# Nanobody mutations at the interface with a MoaD/ThiS family protein

The starting design was a 118-residue nanobody (VHH) modelled against a MoaD/ThiS family protein from Flavobacteriales. All structures and effects on binding described here were computed, not measured.

Target sequence: MPTKVLSFGMLSEITGSEFSVSAEDTKALESELFDRFPKLSEIKFAIAVNKKIVHEKTPLSQTDEIALMPPYSGG

Starting nanobody: QVQLVESGGGLVQPGGSLRLSCAASGFTFSNYIMNWYRQVPGQGLEWVTSIDTGGSTYYADSVKGRFTVSRDNPKSTVSLQMNSLKPEDTGVYYCMALTYTEILEAHWGQGTQVTVSS

The predicted pose of the binder on its target:
Amino acid sequence: MPTKVLSFGMLSEITGSEFSVSAEDTKALESELFDRFPKLSEIKFAIAVNKKIVHEKTPLSQTDEIALMPPYSGG
Amino acid sequence: QVQLVESGGGLVQPGGSLRLSCAASGFTFSNYIMNWYRQVPGQGLEWVTSIDTGGSTYYADSVKGRFTVSRDNPKSTVSLQMNSLKPEDTGVYYCMALTYTEILEAHWGQGTQVTVSS
Repeated sequence: MPTKVLSFGMLSEITGSEFSVSAEDTKALESELFDRFPKLSEIKFAIAVNKKIVHEKTPLSQTDEIALMPPYSGG
Repeated sequence: QVQLVESGGGLVQPGGSLRLSCAASGFTFSNYIMNWYRQVPGQGLEWVTSIDTGGSTYYADSVKGRFTVSRDNPKSTVSLQMNSLKPEDTGVYYCMALTYTEILEAHWGQGTQVTVSS
């Protein structure tokens, strides 16, 4: 079942600002994203699930909010 | 009391220039990516440009070469120089501050109207 994704900043030019995915976890999400939007494989981005940044394989449900966050260049 | 206050909008003829400014308070400005978005009538919000904490800049294809974003961390301001304006640049321009070290935080301003028309 589809889960909503919001893309911020420069990522939105690649994916649009809002779209849906069917991935059941964040690793499947990355695979789905790279298949649909090959340019994303060239860009570092962070994934937030329900406003929390995740770094590990994380299960997803239809009610989750996924955000794709643009890269930092560092400070 | 996070605040983002945009200014500098107005009516300008095609080919003209405007400079927008966004004054920020209530957070550590230098830790945030600063962004400009615009709301075009009948469309959703459109990302325009970003400037990250290290000063790197990113632009939507539709504005590259015409718009320049800059930030002044001591004054807690971000600016957008808009040159060679076109009617399709018409919209409400919003400043947005973004950070996501562990928790996503996004703060939006109230917007400033830019109208490009003869």

Numbering is sequential along each chain, without antibody conventions. All mutations are in the binder, and target residues are identified as such.

The starting design sat against two target segments. Binder Tyr37, Trp47, Tyr58, Asp61 and Met96 met the stretch from Phe8 to Glu13, while all three CDRs reached the target's C-terminal tail around Tyr72. CDR3 also paired its backbone with target Lys51 and Ile53. Each candidate was built from, and compared with, the best design so far, termed the incumbent.

## 1. Ile33→Glu

The predicted affinity of Ile33→Glu came out behind the incumbent's. In CDR1, Ile33 had rested against target Tyr72, whereas the variant could not be placed reliably. A carboxylate was probably a poor substitute for hydrocarbon beside that ring.

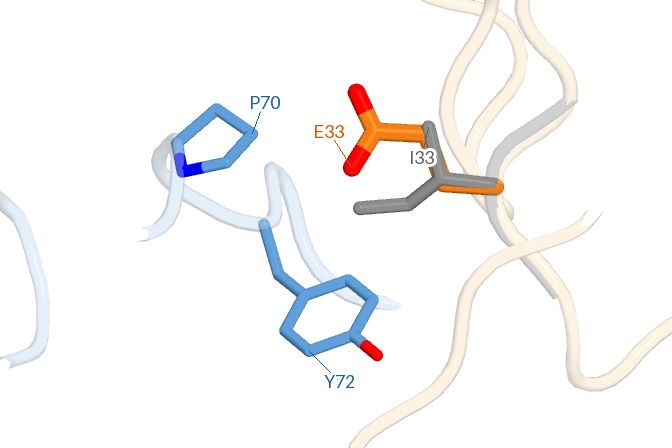
Ile33→Glu laid onto the earlier pose near target Pro70 and Tyr72, with the old side chain gray, the new one orange and target residues blue. Here and below, any dashes link polar atoms that lie close in one sampled model; the discussion ignores those that don't recur across predictions.

## 2. Leu98→Phe and Thr99→Asp

Against the incumbent, Leu98→Phe with Thr99→Asp lost heavily on predicted affinity. These CDR3 residues had supplied a nonpolar contact with target Pro70 and a hydrogen bond to target Tyr72, respectively. No dependable binding geometry emerged, and the effects of added bulk and added charge could not be separated.

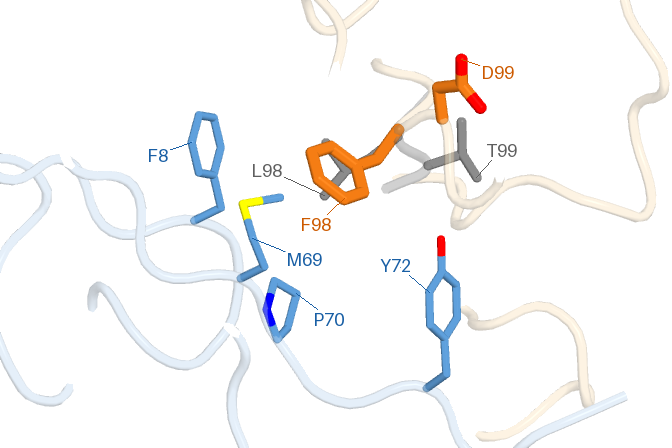
Leu98→Phe and Thr99→Asp laid onto the earlier pose near target Phe8, Met69, Pro70 and Tyr72.

## 3. Tyr100→Glu

The Tyr100→Glu variant was predicted to bind far worse. Tyr100 in CDR3 had lain against target Ala46, Ile53, Met69, Pro70 and Tyr72, hydrogen-bonding to the Pro70 backbone. The variant's placement was uncertain, but this largely nonpolar patch would be expected to suit a ring better than a charge.

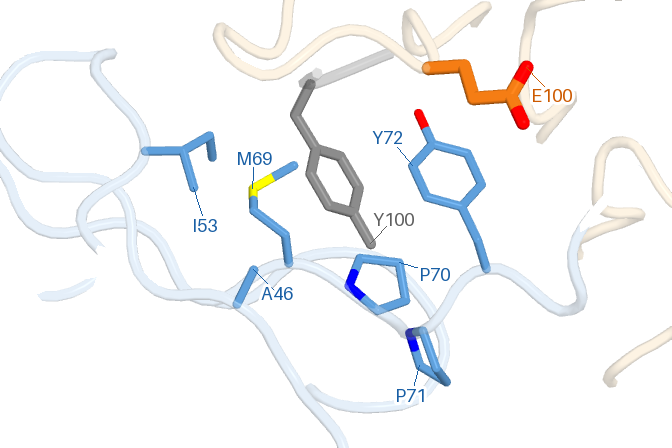
Tyr100→Glu laid onto the earlier pose near target Ile53, Met69, Pro70 and Tyr72.

## 4. Asp52→Met and Tyr100→Leu

Asp52→Met with Tyr100→Leu left the modelled hold on the target looser. Methionine could not reproduce the hydrogen bond from Asp52 in CDR2 to target Ser73, and leucine offered less surface than tyrosine. Either change could have contributed, and the pose was unresolved.

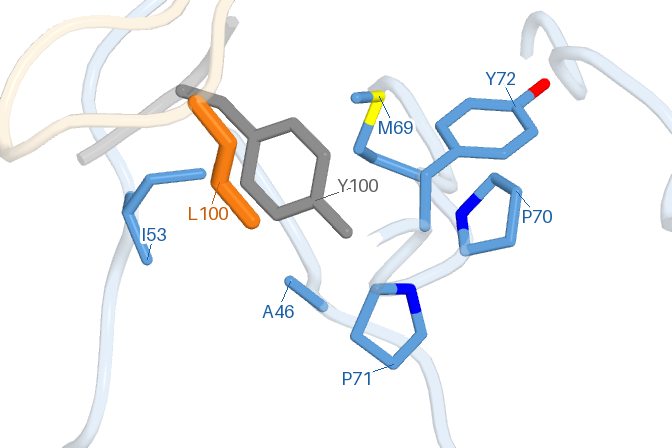
Tyr100→Leu near target Ile53, Met69, Pro70 and Tyr72.

## 5. Ile33→Phe

With Ile33→Phe, predicted binding held about steady. Phenylalanine kept the contact with target Tyr72, although binder Asp52 no longer lay against target Ser73 and binder Thr99 lost its hydrogen bond to Tyr72. Another large hydrophobic residue thus appeared tolerable, but the incumbent was retained.

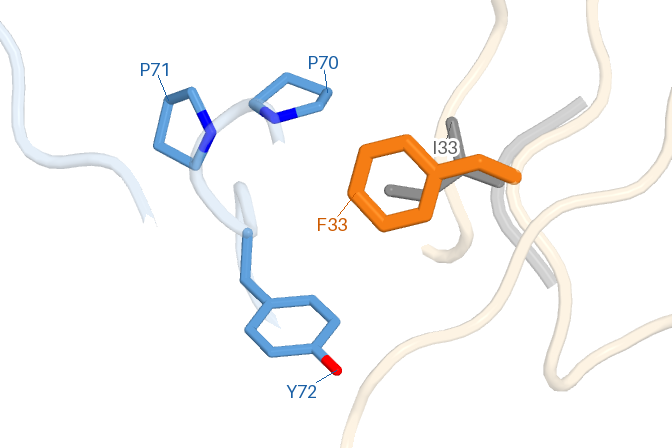
Ile33→Phe near target Pro70, Pro71 and Tyr72.

## 6. Gly55→His and Tyr100→Pro

The computed affinity of Gly55→His with Tyr100→Pro fell far behind the incumbent's, and no reliable pose was obtained. Gly55 in CDR2 had made no consistent target contact. Proline removed the aromatic ring at 100 and would constrain the CDR3 backbone, a plausible cause that this pairing did not isolate.

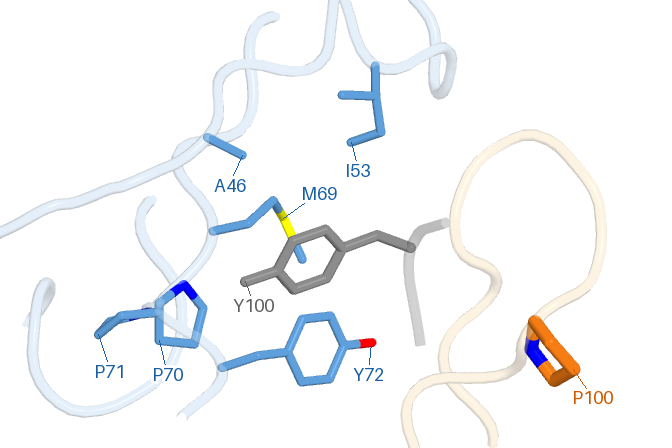
Tyr100→Pro laid onto the earlier pose near target Ile53, Met69, Pro70 and Tyr72.

## 7. Asn35→Glu

Against the incumbent, Asn35→Glu won by a wide margin on predicted affinity and was carried forward. Asn35 in CDR1 had made no persistent contact, and the longer glutamate only grazed target Phe8, Gly9 and Tyr72, too little to explain the gain directly.

The surrounding interface shifted, however. Binder Ser50 gained a hydrogen bond and close contact with target Tyr72, and binder Ile33 reached target Gly74. Hydrogen bonds from binder Asp52 to target Ser73 and from Thr99 to target Tyr72 disappeared, as did Tyr100's contact with target Ala46. Glutamate may have favored a different seating of the tail.

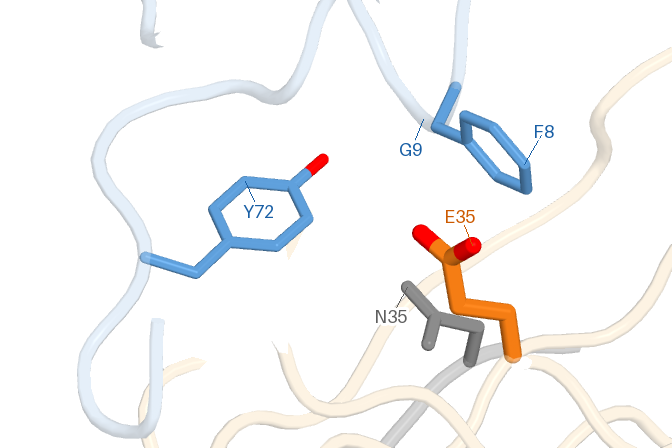
Asn35→Glu near target Phe8, Gly9 and Tyr72.

## 8. Tyr58→Thr

The Tyr58→Thr variant was predicted to bind much worse. In the new incumbent, this CDR2 tyrosine lay against target Tyr72, and the shorter threonine made no lasting contact. Tyr72 lost binder Ser50 and instead met binder Glu35, Leu98 and Tyr100, suggesting that the ring at 58 had helped position it.

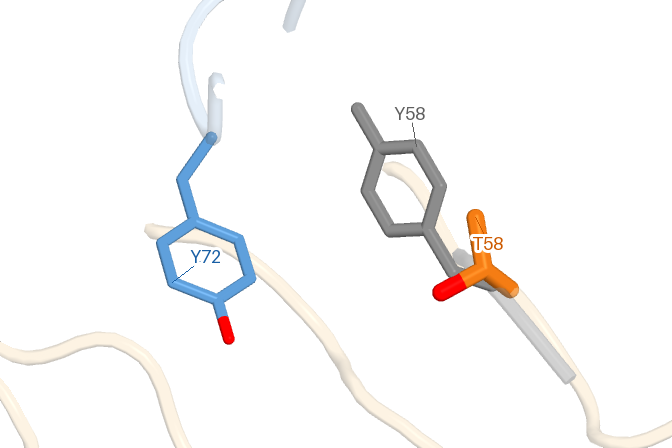
Tyr58→Thr near target Tyr72.

## 9. Gly54→Ser and Tyr58→Lys

Gly54→Ser with Tyr58→Lys loosened the predicted hold. In CDR2, serine turned a marginal contact with target Ser73 into a hydrogen bond, while Lys58 met target Met10 instead of Tyr72. Binder Thr53 lost its backbone pairing with Ser73, and Ile33 lost target Gly74. The result was consistent with a preference for a ring at 58, though neither mutation was tested alone.

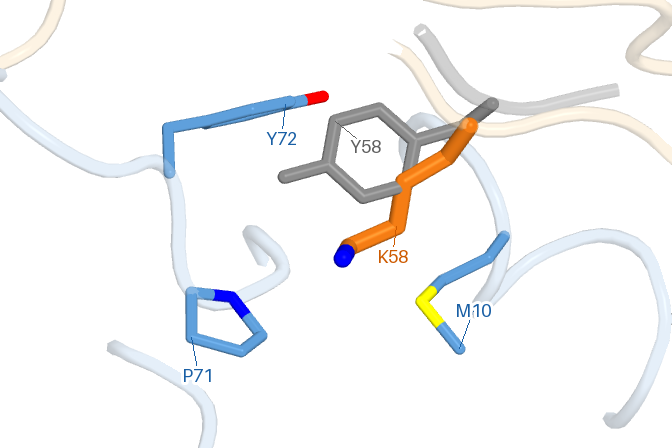
Tyr58→Lys near target Met10, Pro71 and Tyr72.

## 10. Thr101→Leu

With Thr101→Leu, predicted binding weakened. This CDR3 threonine had touched the target's terminal Gly75. Leucine touched both Gly74 and Gly75, and binder Ala106 gained contact with target Phe8. These added contacts did not explain the decline.

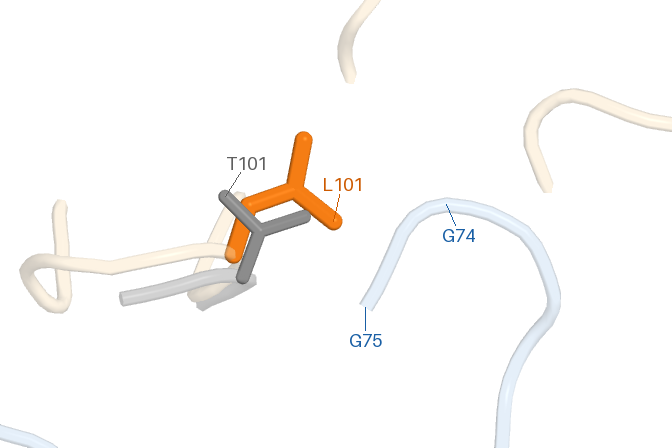
Thr101→Leu near target Gly74 and Gly75.

## 11. Ser50→Val

The modelled affinity of Ser50→Val came out below the incumbent's. Valine preserved this CDR2 position's contact with target Tyr72 but lacked the hydroxyl that had hydrogen-bonded to it. With no other contact changes, that bond was the likeliest source of the difference.

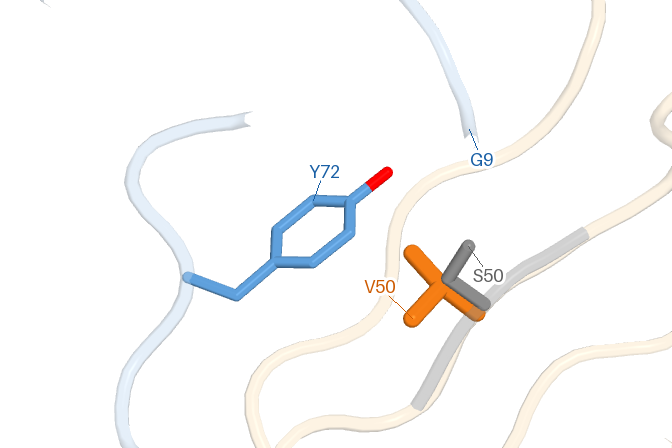
Ser50→Val near target Gly9 and Tyr72.

## 12. Leu98→Lys and Tyr100→Lys

Against the incumbent, Leu98→Lys with Tyr100→Lys lost badly on computed affinity. Leu98 had contacted target Phe8, while Tyr100 had covered target Ile53, Met69, Pro70 and Gly75 and hydrogen-bonded to the tail's backbone. The variant could not be positioned with confidence. Placing positive charges against these mostly nonpolar surfaces was probably costly, although each lysine's share was unknown.

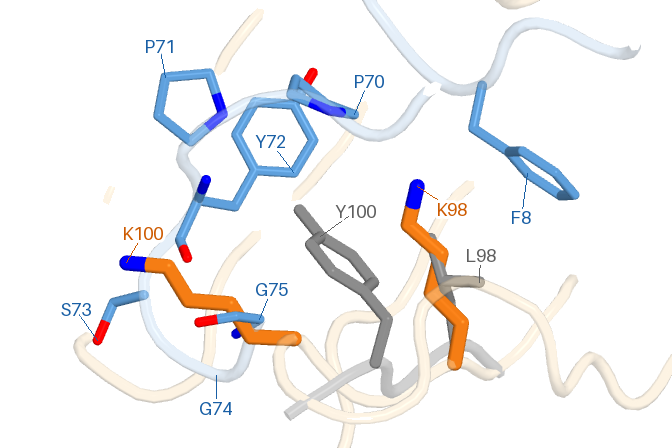
Leu98→Lys and Tyr100→Lys laid onto the earlier pose near target Phe8 and Pro70 through Gly75.

## 13. Ile33→Ala

The Ile33→Ala variant was predicted to bind less well. Isoleucine had spanned target Tyr72, Ser73 and Gly74, whereas alanine reached only Tyr72. Binder Asp52 and Thr53 also lost contacts with Ser73. Gains elsewhere, including a hydrogen bond from binder Glu35 to Tyr72, apparently did not replace the support that a larger side chain gave the tail.

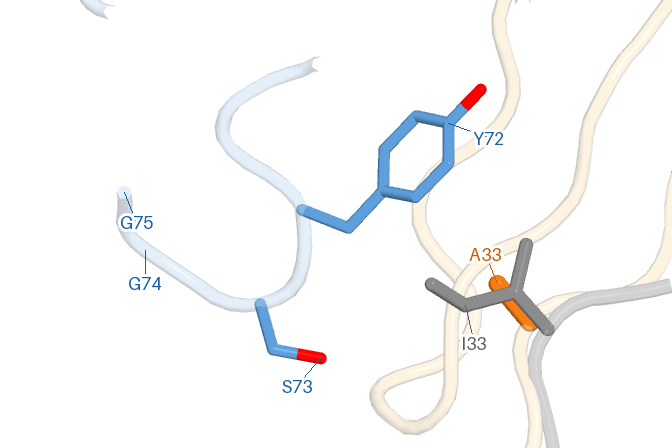
Ile33→Ala near target Tyr72, Ser73, Gly74 and Gly75.

## 14. Ser50→Met

Ser50→Met left the computed hold on the target looser. Methionine gave up target Tyr72 and extended to target Gly9, Met10 and Pro70. Binder Asn31 and Glu35 gained hydrogen bonds, but Asp52 and Thr53 lost theirs to the target Ser73 backbone. As with valine, a larger nonpolar residue seemed unable to replace serine's hydroxyl.

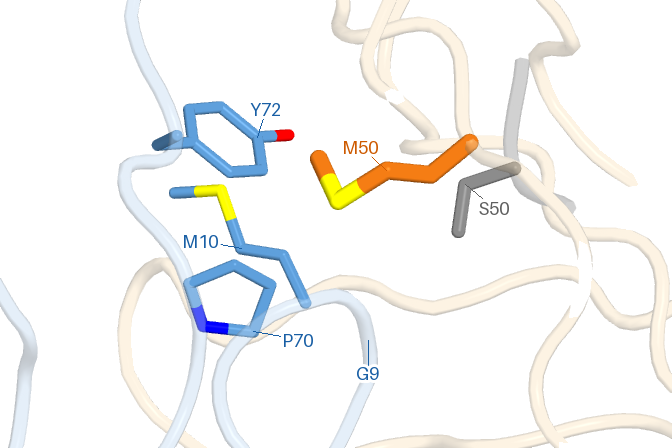
Ser50→Met near target Gly9, Met10, Pro70 and Tyr72.

## 15. Gly54→Lys and Ala106→Tyr

With Gly54→Lys and Ala106→Tyr, predicted binding improved, and both mutations entered the incumbent. Each turned a glancing contact into a fuller one: Lys54 in CDR2 with target Ser73, and Tyr106 in CDR3 with target Phe8. The longer side chains plausibly filled unused space, with tyrosine adding an aromatic partner for Phe8, but neither could be credited individually.

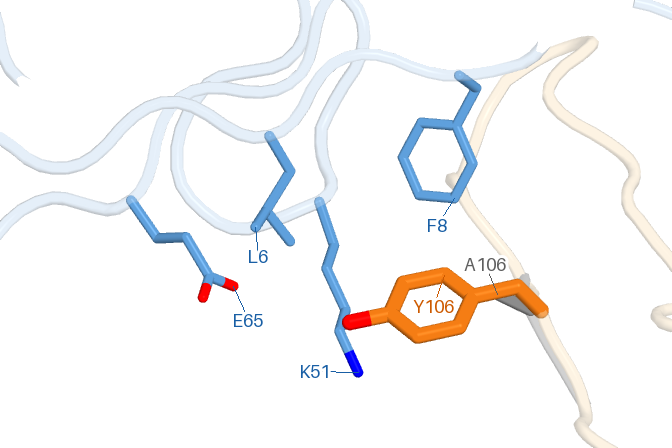
Ala106→Tyr near target Leu6, Phe8, Lys51 and Glu65.

## 16. Tyr100→Trp

The predicted affinity of Tyr100→Trp came out ahead of the incumbent's, and the mutation was kept. Tryptophan retained target Met69, Pro70 and Gly75 and added Ile53, while giving up the hydrogen bond to the Pro70 backbone. Nearby, binder Ile103 moved from target Lys52 to Lys51, Glu102 lost its backbone bond to target Ile53, and Leu104 lost target Ala48. Broad aromatic coverage appeared to matter more here than the lost bonds.

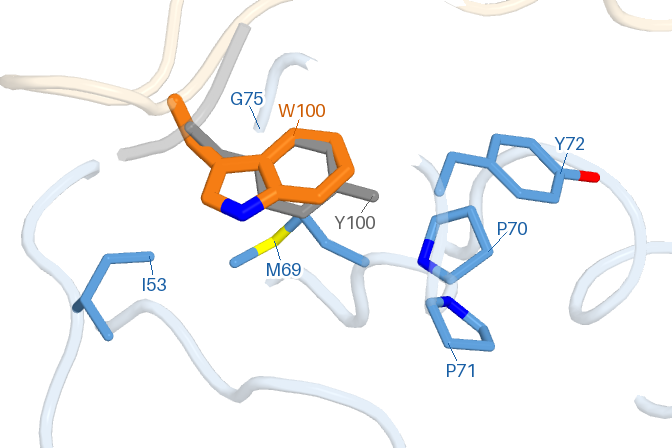
Tyr100→Trp near target Ile53, Met69, Pro70 and Gly75.

## 17. Tyr58→Asp and Leu104→Ile

Against the incumbent, Tyr58→Asp with Leu104→Ile lost by a large margin on predicted affinity. Tyr58 had contacted target Met10 and Tyr72, whereas aspartate only brushed Met10. In CDR3, Ile104 kept target Met69 and the backbone bond to Lys51 but exchanged Phe8 for Ala48 and Ile53. Binder Ile33 also lost target Ser73 and Gly74. The earlier threonine result made position 58 the likelier cause, without excluding 104.

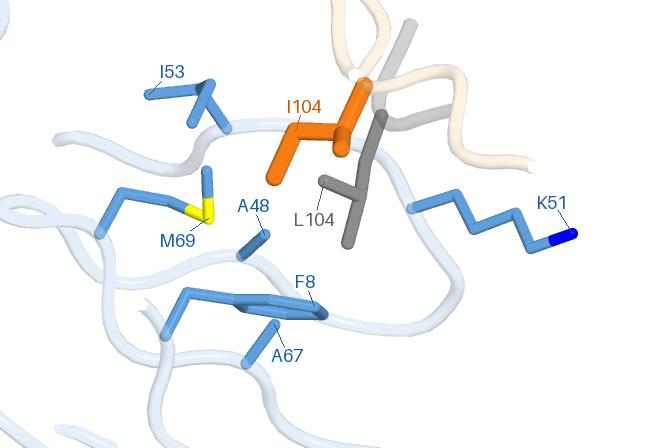
Leu104→Ile near target Phe8, Ala48, Lys51, Ile53 and Met69.

## 18. Ile33→Asn

The Ile33→Asn variant was predicted to bind far worse. Asparagine kept target Tyr72 but lost Ser73 and Gly74. Binder Asp52 and Thr53 lost their hydrogen bonds to the Ser73 backbone, despite new bonds from Thr53 to that residue and from Trp100 to target Gly74. Together with the glutamate, alanine and phenylalanine results, this suggested a need for both bulk and nonpolar character.

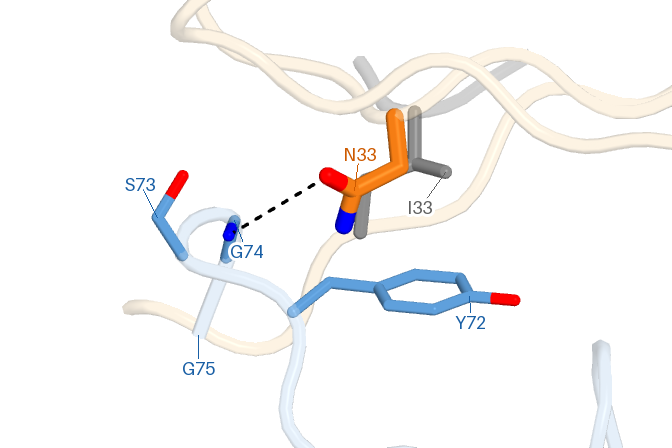
Ile33→Asn near target Tyr72, Ser73, Gly74 and Gly75.

## Final design and target preferences

The best design was candidate 16, carrying Asn35→Glu, Gly54→Lys, Tyr100→Trp and Ala106→Tyr. It had a confidently modelled interface and was predicted to bind far better than the starting nanobody.

Final nanobody: QVQLVESGGGLVQPGGSLRLSCAASGFTFSNYIMEWYRQVPGQGLEWVTSIDTKGSTYYADSVKGRFTVSRDNPKSTVSLQMNSLKPEDTGVYYCMALTWTEILEYHWGQGTQVTVSS

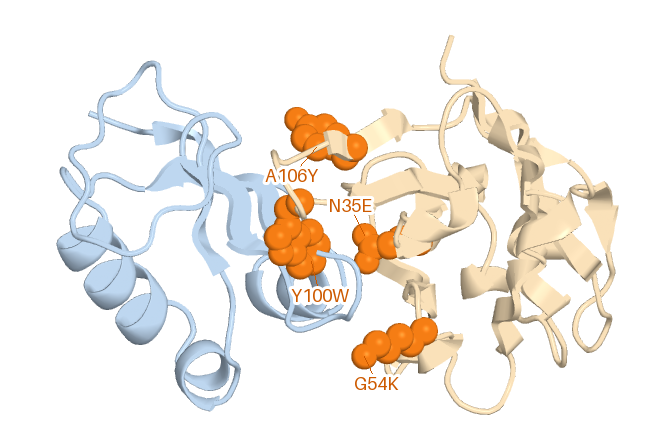
The final complex, with the target pale blue, the binder pale orange and side chains that differ from the start shown as orange spheres.

The predictions favored close support of the target's tail from Tyr72 to Gly75. Around Tyr72, that meant a bulky hydrophobic residue at binder position 33, a small hydrogen-bonding serine at 50 and an aromatic ring at 58. Binder Asp52, Thr53 and Thr99 hydrogen-bonded to the tail's backbone in the final model. Glutamate was strongly favored over asparagine at 35, and ultimately joined binder Tyr37 in bonding to the target Gly9 backbone.

The target patch formed by Ile53, Met69 and Pro70 favored a large aromatic residue at binder position 100, with tryptophan the best tested. Target Phe8 was covered by binder Met96, Leu98, Leu104 and Tyr106, the last favored only as a pair with Lys54. Binder Trp47 lay against target Gly9, Met10 and Glu13 but was never varied.

The predictions argued against small or polar residues at 33, larger nonpolar residues at 50, removal of the ring at 58, leucine at 101 and charge at 100. Additional contacts were not sufficient in themselves, particularly when they displaced those holding the tail.